# Side-chain swaps in a nanobody against a resolvase domain

This site on the N-terminal domain of an Actinomycetes resolvase posed a mixed chemical problem. A helix lay beside a strand, with hydrophobic side chains among charges of both signs, so a binder had to cover greasy surface while accommodating polar groups. All structures and binding outcomes here came from computation, not measurement.

Target sequence: MGLIHAWRMQRLVSDARTAFERGDLTFIAGFDIDTRRRVSMKQIRREIDLIINAVEPIGWECVSVEPFLASVKIDFLRQS

Starting nanobody: EVQLVESGGGLVQAGGSLRLSCVASGIIDKRSEMAWYRQPPGNERDWVATIWWGLTAYADSVKGRFTVSRDNAKNTLYLQMNSLEPEDTATYYCWDDERKIWGQGTLVTVSS

This is the structural model for those sequences.
């Protein structure tokens, strides 16, 4: 199982769709990494790819993926 | 048809710094994983650092001393090497994981 459960992904997609329909120019997604548990970079990359692949088809383009404290921040811009 | 060309290697005293560059002849997609490897004389090629988007990872032997970065507008991958040690002596290679290609390498020699 990935770092994000199916119900969290459904909420993320719903939020991304709502932001897009509202006319937002940007959308920000992310997830926390539990620093008390060993999490491989491969698992982190897989979760990032899952989010990008779920959000971009709505009409977004991923433009940045950055560490932010104990989290990963994923920035999207509205596709032109 | 895309080529990677490393530069910036040379002779440096222990404790010194060097910045390596790897210029791609094609567009580097920030979604592509790129990496630095090094091959010490008479040894196998070892992983040094990786960059994917804004995420980086480092071999334990270089953590805190080396920094990988890239400038997508210039199609260039960088390796900033600080606090160099003789054990860092190697030919350094750039790797593009999407295209599965190596650069030609640039030699770094660290004298004691």
């Amino acid at each position: 199982m990935g770092l994000i459960h199916a119900w969290r992904m459904q909420r993320l997609v719903s939020d991304a769709r709502t932001a897009f329909e509202r006319g937002d120019l940007t959308f920000i997604a992310g997830f926390d990494i539990d620093t008390r548990r060993r999490v491989s970079m491969k698992q982190i990359r897989r979760e990032i790819d899952l989010i990008i692949n779920a959000v971009e088809p709505i009409g977004w383009e991923c433009v940045s993926v950055e560490p932010f404290l104990a989290s990963v921040k994923i920035d999207f811009l509205r596709q032109s | 048809e895309v080529q990677l060309v490393e530069s910036g290697g040379g002779l440096v005293q222990a404790g010194g710094s060097l910045r390596l560059s790897c210029v791609a002849s094609g567009i580097i997609d920030k979604r592509s994983e790129m990496a630095w490897y090094r091959q010490p004389p008479g040894n196998e090629r070892d992983w040094v650092a990786t960059i994917w988007w804004g995420l980086t990872a480092y071999a334990d032997s270089v953590k805190g001393r080396f920094t990988v970065s890239r400038d997508n507008a210039k199609n260039t991958l960088y390796l900033q090497m600080n606090s160099l040690e003789p054990e860092d002596t190697a030919t350094y290679y750039c790797w593009d994981d999407e295209r599965k290609i190596w650069g030609q390498g640039t030699l770094v020699t660290v004298s004691s």

Numbering runs sequentially along each chain, not by an antibody scheme. The nanobody's CDR2 loop spanned the target's helix (Arg45, Ile48, Asp49) and strand (Cys62 to Pro67), while CDR1 supplied salt bridges. Each mutant was built on, and compared with, the current lead, initially the starting nanobody. Swapped residues are always the binder's.

## Glu33 to Arg, Gly54 to Lys

Glu33 in CDR1 had formed a salt bridge with target Arg45, and Gly54 in CDR2 a backbone hydrogen bond with target Val65. The swaps were predicted to impair binding. No reliable pose emerged, but Arg33 may have repelled Arg45.

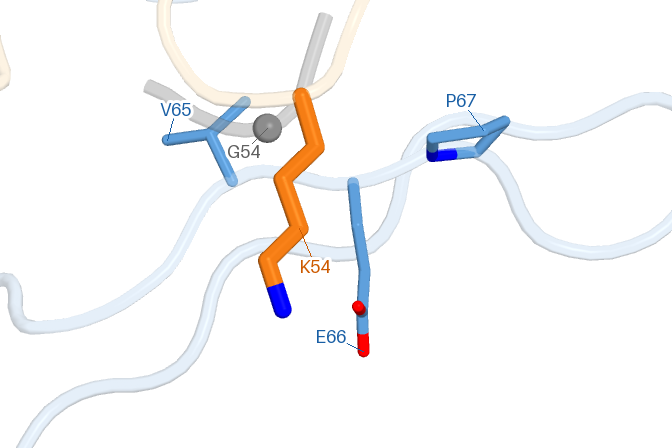
Gly54 to Lys near target Val65, Glu66 and Pro67, with the old residue gray, the new orange and the target blue. Only one of the repeated predictions is pictured each time, with dashes for its possible hydrogen bonds; the text counts only contacts that most of the models share.

## Arg31 to Gly, Leu55 to Ala

Arg31 in CDR1 had paired with target Glu56, while Leu55 in CDR2 rested on target Val65, Glu66 and Pro67. Predicted affinity decreased sharply, and the pose was uncertain. Shortening both side chains probably sacrificed a charge pair and hydrophobic cover.

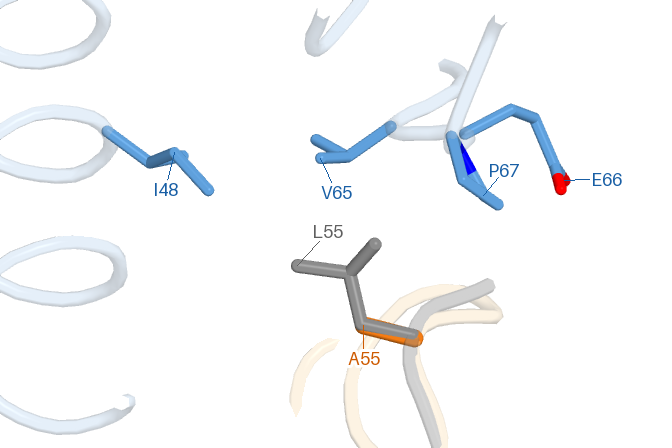
Leu55 to Ala, overlaid on the earlier pose, near target Val65, Glu66 and Pro67.

## Trp52 to Phe, Gly54 to Lys

Trp52 in CDR2 had covered target Arg45, Ile48 and Asp49, while Gly54 bonded to Val65. Predicted affinity increased, making this the current lead.

Phe52 gave up only Asp49. Lys54 kept the backbone bond and added a salt bridge to target Glu66, a plausible gain that pointed to Arg33 as the earlier liability. Elsewhere, binder Leu55 reached target Met41, binder Asp97 paired with Arg45, and binder Lys30 lost its hydrogen bond to target Val63.

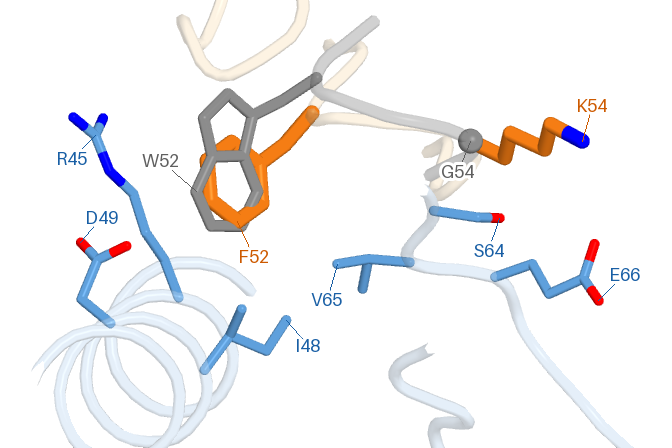
Trp52 to Phe and Gly54 to Lys near target Arg45, Ile48, Val65 and Glu66.

## Trp53 to Met, Lys54 to Ala

Trp53 in CDR2 had lain across target Ile52 and Cys62 through Val65, while Lys54 engaged Val65 and Glu66. This mutant was predicted to impair binding severely. Met53 missed Ile52 and Cys62, Ala54 kept the backbone bond without the salt bridge, and binder Asp97 released Arg45. Lost surface and charge pairing probably both mattered.

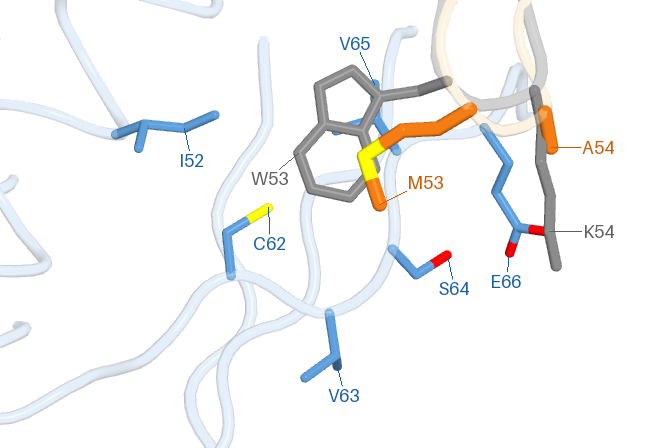
Trp53 to Met and Lys54 to Ala near target Ile52 and Cys62 through Glu66.

## Phe52 to Ile, Thr56 to Asp

Phe52 had touched target Arg45 and Ile48, whereas Thr56 in CDR2 only grazed Met41. Predicted affinity was essentially unchanged, and the current lead stayed. Binder Ile52 traded Ile48 for Met41, which binder Leu55 no longer reached, and Asp56 remained peripheral. The changes may have balanced out.

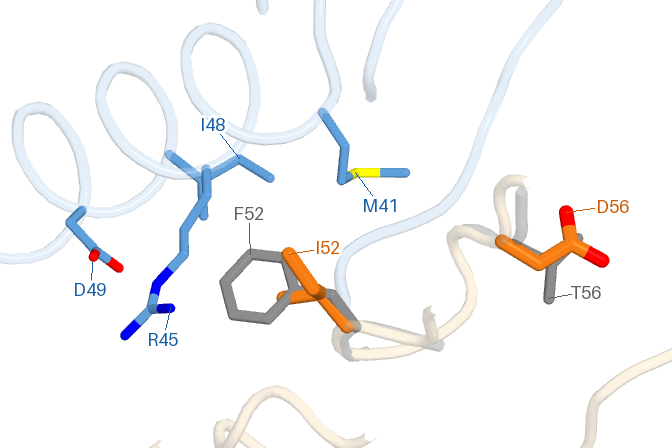
Phe52 to Ile and Thr56 to Asp near target Met41, Arg45 and Ile48.

## Lys30 to Gln, Lys54 to Phe

Lys30 in CDR1 had merely brushed target Val63, while Lys54 held target Val65 and Glu66. A large decrease in predicted affinity followed, with no dependable pose. Phenylalanine could not offer Glu66 a countercharge, which perhaps contributed.

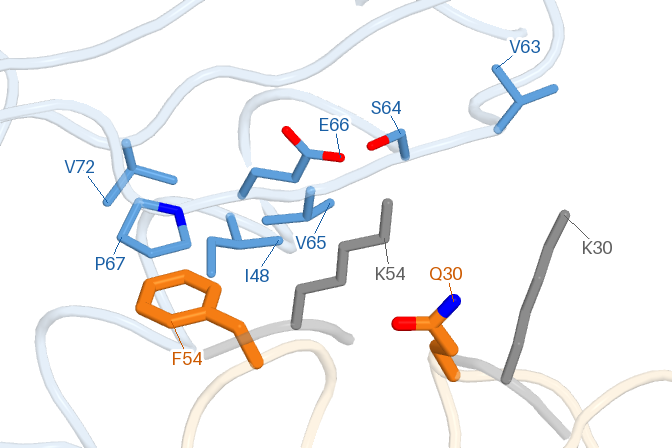
Lys30 to Gln and Lys54 to Phe near target Val63 through Pro67.

## Glu33 to Arg, Asp97 to Gly

Glu33 and the CDR3 residue Asp97 had both paired with target Arg45. Replacing them was predicted to impair binding greatly. The pose was unresolved, but removing two acids and adding a positive charge probably made the surface inhospitable to Arg45.

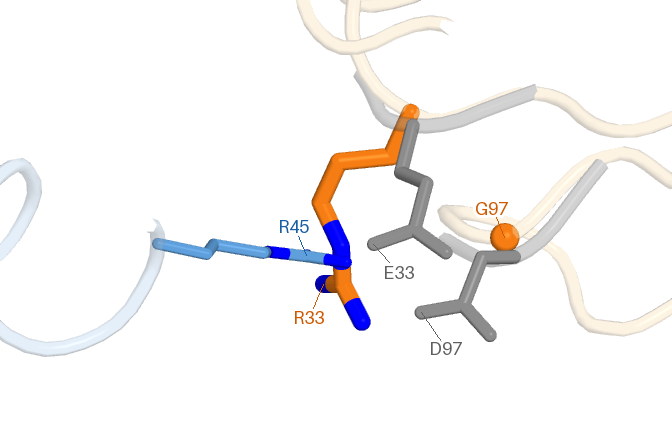
Glu33 to Arg and Asp97 to Gly, overlaid on the earlier pose, near target Arg45.

## Arg31 to Tyr, Leu55 to Phe

Arg31 had bridged to target Glu56, and Leu55 had contacted target Met41 and Val65 through Pro67. Predicted affinity decreased steeply, and the nanobody could not be placed confidently. Tyrosine lacked the charge, and a rigid ring may have fitted poorly at position 55.

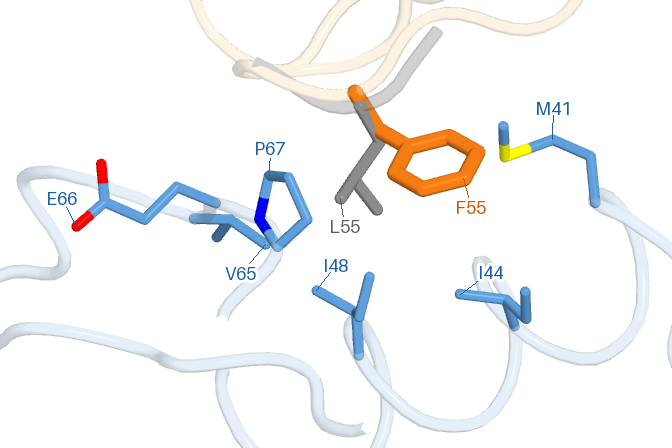
Leu55 to Phe, overlaid on the earlier pose, near target Met41 and Val65 through Pro67.

## Ala57 to Trp, Glu98 to Ile

Ala57 in CDR2 had touched target Met41, while Glu98 in CDR3 had no stable target partner. The pair was predicted to improve binding and was carried forward.

Trp57 covered both Met41 and target Ile44, and binder Thr50 replaced Leu55 against Met41. The broad indole likely buried more of this hydrophobic patch. Ile98 made no lasting contact, though its contribution was not isolated.

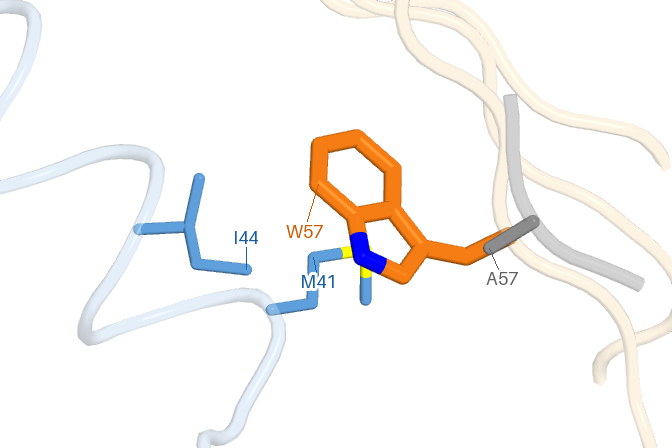
Ala57 to Trp near target Met41 and Ile44.

## Phe52 to Trp, Trp57 to Ala

Phe52 had sat against target Arg45 and Ile48, and Trp57 against Met41 and Ile44. Restoring the original residues decreased predicted affinity. Trp52 regained target Asp49, but Ala57 fell short of Ile44, and binder Thr50 and Asp97 lost their contacts. Extra bulk at 52 apparently could not compensate.

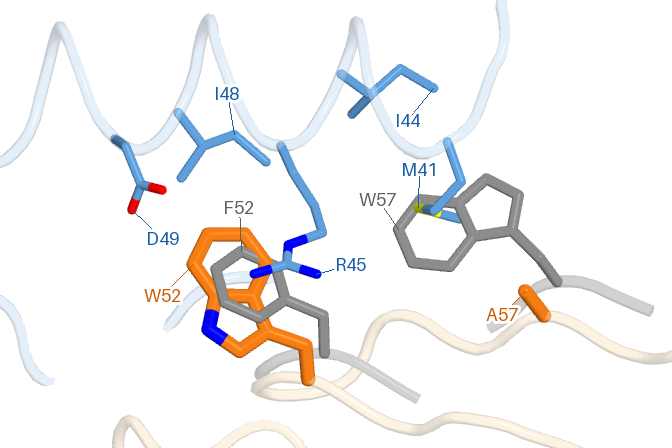
Phe52 to Trp and Trp57 to Ala near target Met41, Ile44, Arg45 and Asp49.

## Arg31 to Asn, Phe52 to Leu

Arg31 had paired with target Glu56, and Phe52 had leaned on Arg45 and Ile48 of the same helix. These swaps were predicted to impair binding. Asn31 found no steady partner and Leu52 kept only Arg45, suggesting that both lacked reach.

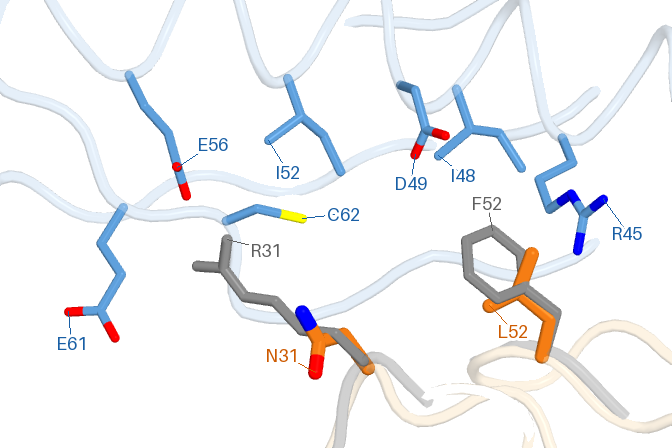
Arg31 to Asn and Phe52 to Leu near target Arg45, Ile48 and Glu56.

## Trp53 to Phe, Trp57 to Ala

Trp53 had covered target Cys62 through Val65, and Trp57 target Met41 and Ile44. Predicted affinity decreased. Phe53 lost Val63, Ala57 lost Ile44, and binder Asp97 left target Arg45. The smaller side chains presumably buried less surface.

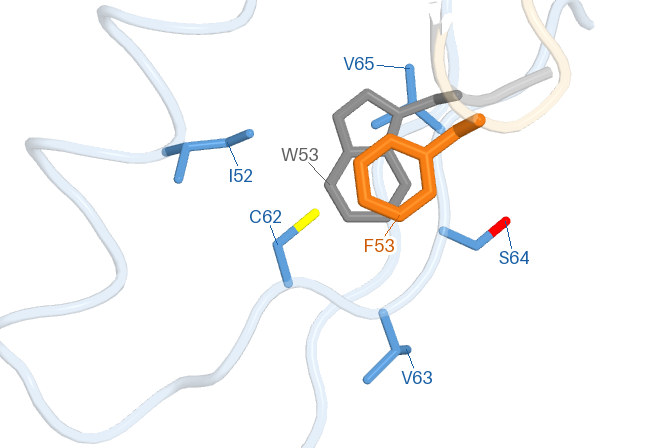
Trp53 to Phe near target Ile52 and Cys62 through Val65.

## Arg31 to Lys, Phe52 to Val

Arg31 had reached target Glu56, and Phe52 target Arg45 and Ile48. Here predicted affinity decreased greatly. Lys31 made no salt bridge and Val52 missed Ile48, although binder Lys30 regained its bond to target Val63. Positive charge alone seemed insufficient at 31, perhaps because Glu56 required arginine's longer, forked side chain.

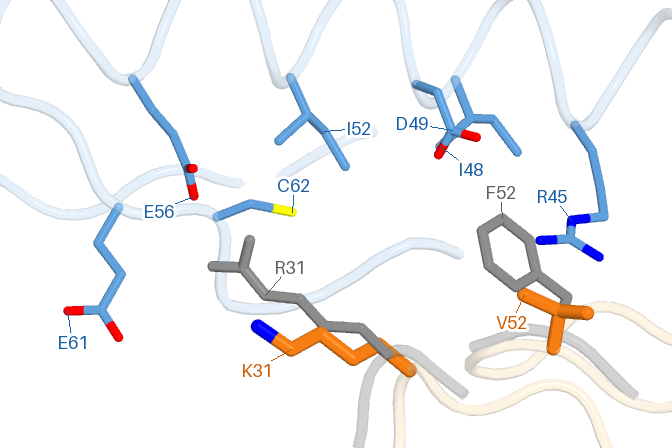
Arg31 to Lys and Phe52 to Val near target Arg45, Ile48 and Glu56.

## Phe52 to Trp, Trp57 to Met

On the target helix, Phe52 had met Arg45 and Ile48, and Trp57 had covered Met41 and Ile44. The combination was predicted to impair binding severely. Trp52 added target Asp49, but Met57 missed Ile44 and binder Thr50 left Met41. The contacts did not explain why this fared worse than its Ala57 counterpart.

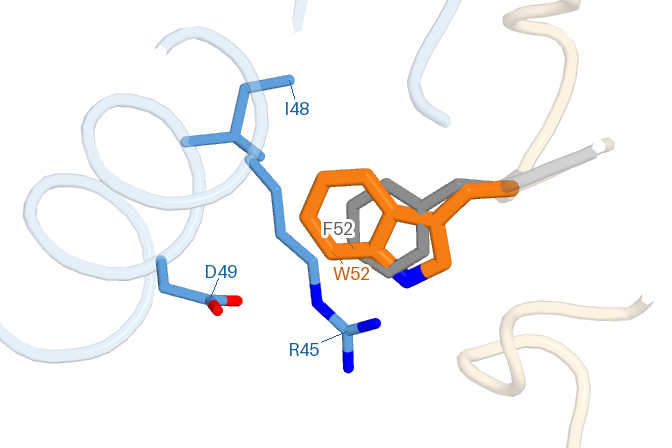
Phe52 to Trp near target Arg45, Ile48 and Asp49.

## Arg31 to Phe, Trp57 to Phe

Arg31 had held target Glu56, while Trp57 lay over target Met41 and Ile44. Predicted affinity decreased sharply, leaving no trustworthy pose. Losing the charge pair was a plausible cause, possibly compounded by the smaller ring at 57.

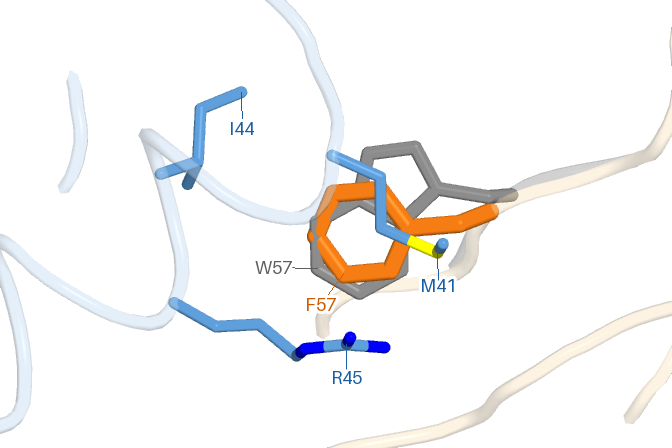
Trp57 to Phe near target Met41, Ile44 and Arg45.

## Trp53 to Met, Trp57 to Ile

Trp53 had spanned target Cys62 through Val65, and Trp57 target Met41 and Ile44. The swaps were predicted to impair binding greatly. Ile57 retained both partners, but Met53 lost Cys62. Binder Leu55 exchanged its contact with target Glu66 for a backbone bond to Val65, and binder Asp97 lost its salt bridge. Aliphatic chains seemed poor substitutes for broad, flat rings.

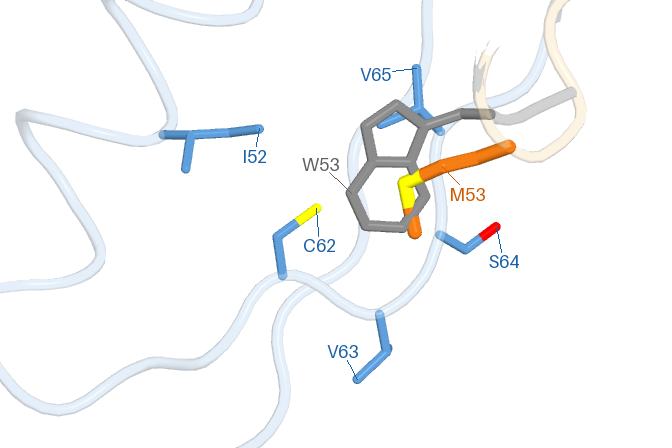
Trp53 to Met near target Ile52 and Cys62 through Val65.

## Leu55 to Met, Arg99 to Leu

Leu55 had rested on target Val65 through Pro67, while Arg99 in CDR3 had no persistent target contact. Predicted affinity increased, and this mutant became the current lead.

Met55 kept those partners and also reached target Val72, probably because its unbranched chain could extend farther. Leu99 found no steady partner but may have contributed indirectly. The salt bridge from binder Asp97 to target Arg45 disappeared, suggesting it was dispensable.

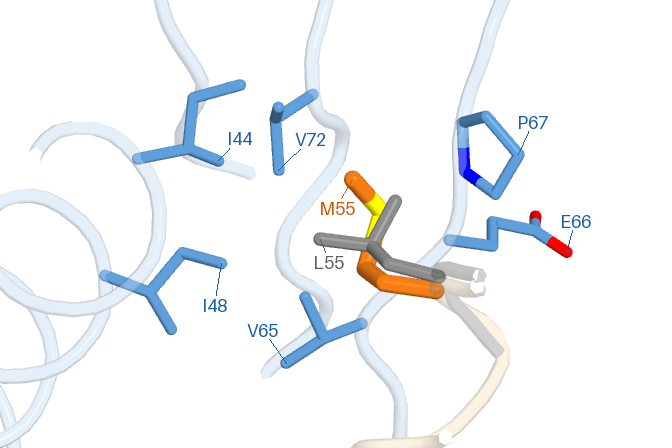
Leu55 to Met near target Val65, Glu66, Pro67 and Val72.

## Lys30 to Ile, Lys100 to Asp

Lys30 had by now paired with target Glu61, while Lys100 in CDR3 lacked a regular partner. Predicted affinity held about level, and the swaps were not kept. Neither new residue engaged the target steadily, but binder Asp97 rejoined target Arg45, perhaps offsetting the lost pair.

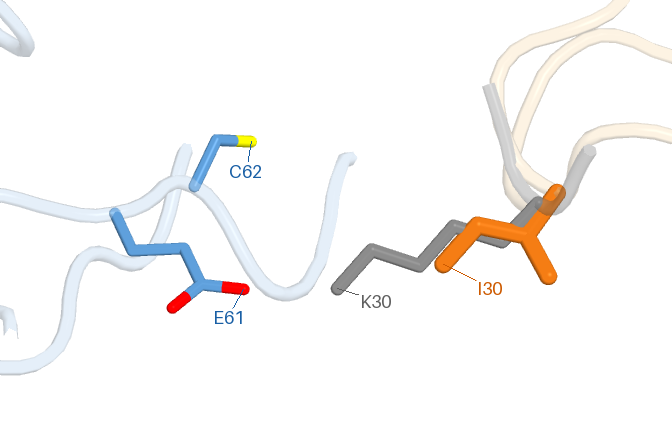
Lys30 to Ile near target Glu61 and Cys62.

## The resulting design and the target's preferences

The best design carried Trp52 to Phe, Gly54 to Lys, Leu55 to Met, Ala57 to Trp, Glu98 to Ile and Arg99 to Leu. Its interface was modelled confidently, and its predicted affinity was far above the starting nanobody's.

Final sequence: EVQLVESGGGLVQAGGSLRLSCVASGIIDKRSEMAWYRQPPGNERDWVATIFWKMTWYADSVKGRFTVSRDNAKNTLYLQMNSLEPEDTATYYCWDDILKIWGQGTLVTVSS

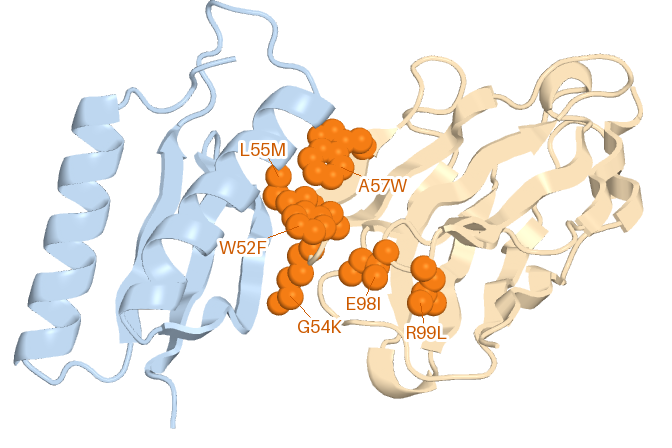
The final complex, with the target pale blue, the binder pale orange and the changed side chains as orange spheres.

Because swaps came in pairs, preferences at single positions remained inferences. The predictions favored a largely hydrophobic CDR2: Phe52 against target Arg45 and Ile48, Trp53 along the strand, flexible Met55 reaching target Val72, and Trp57 over target Met41 and Ile44. Around this core they favored complementary charges, with binder Arg31, Glu33 and Lys54 facing target Glu56, Arg45 and Glu66, respectively, and position 54 keeping its backbone bond to target Val65.

They disfavored mutants that replaced Arg31, even with lysine, reversed the charge at 33, neutralized Lys54, shrank either tryptophan, or put alanine or phenylalanine at 55. Binder positions 30, 56 and 100 appeared more forgiving, and isoleucine was tolerated at 52.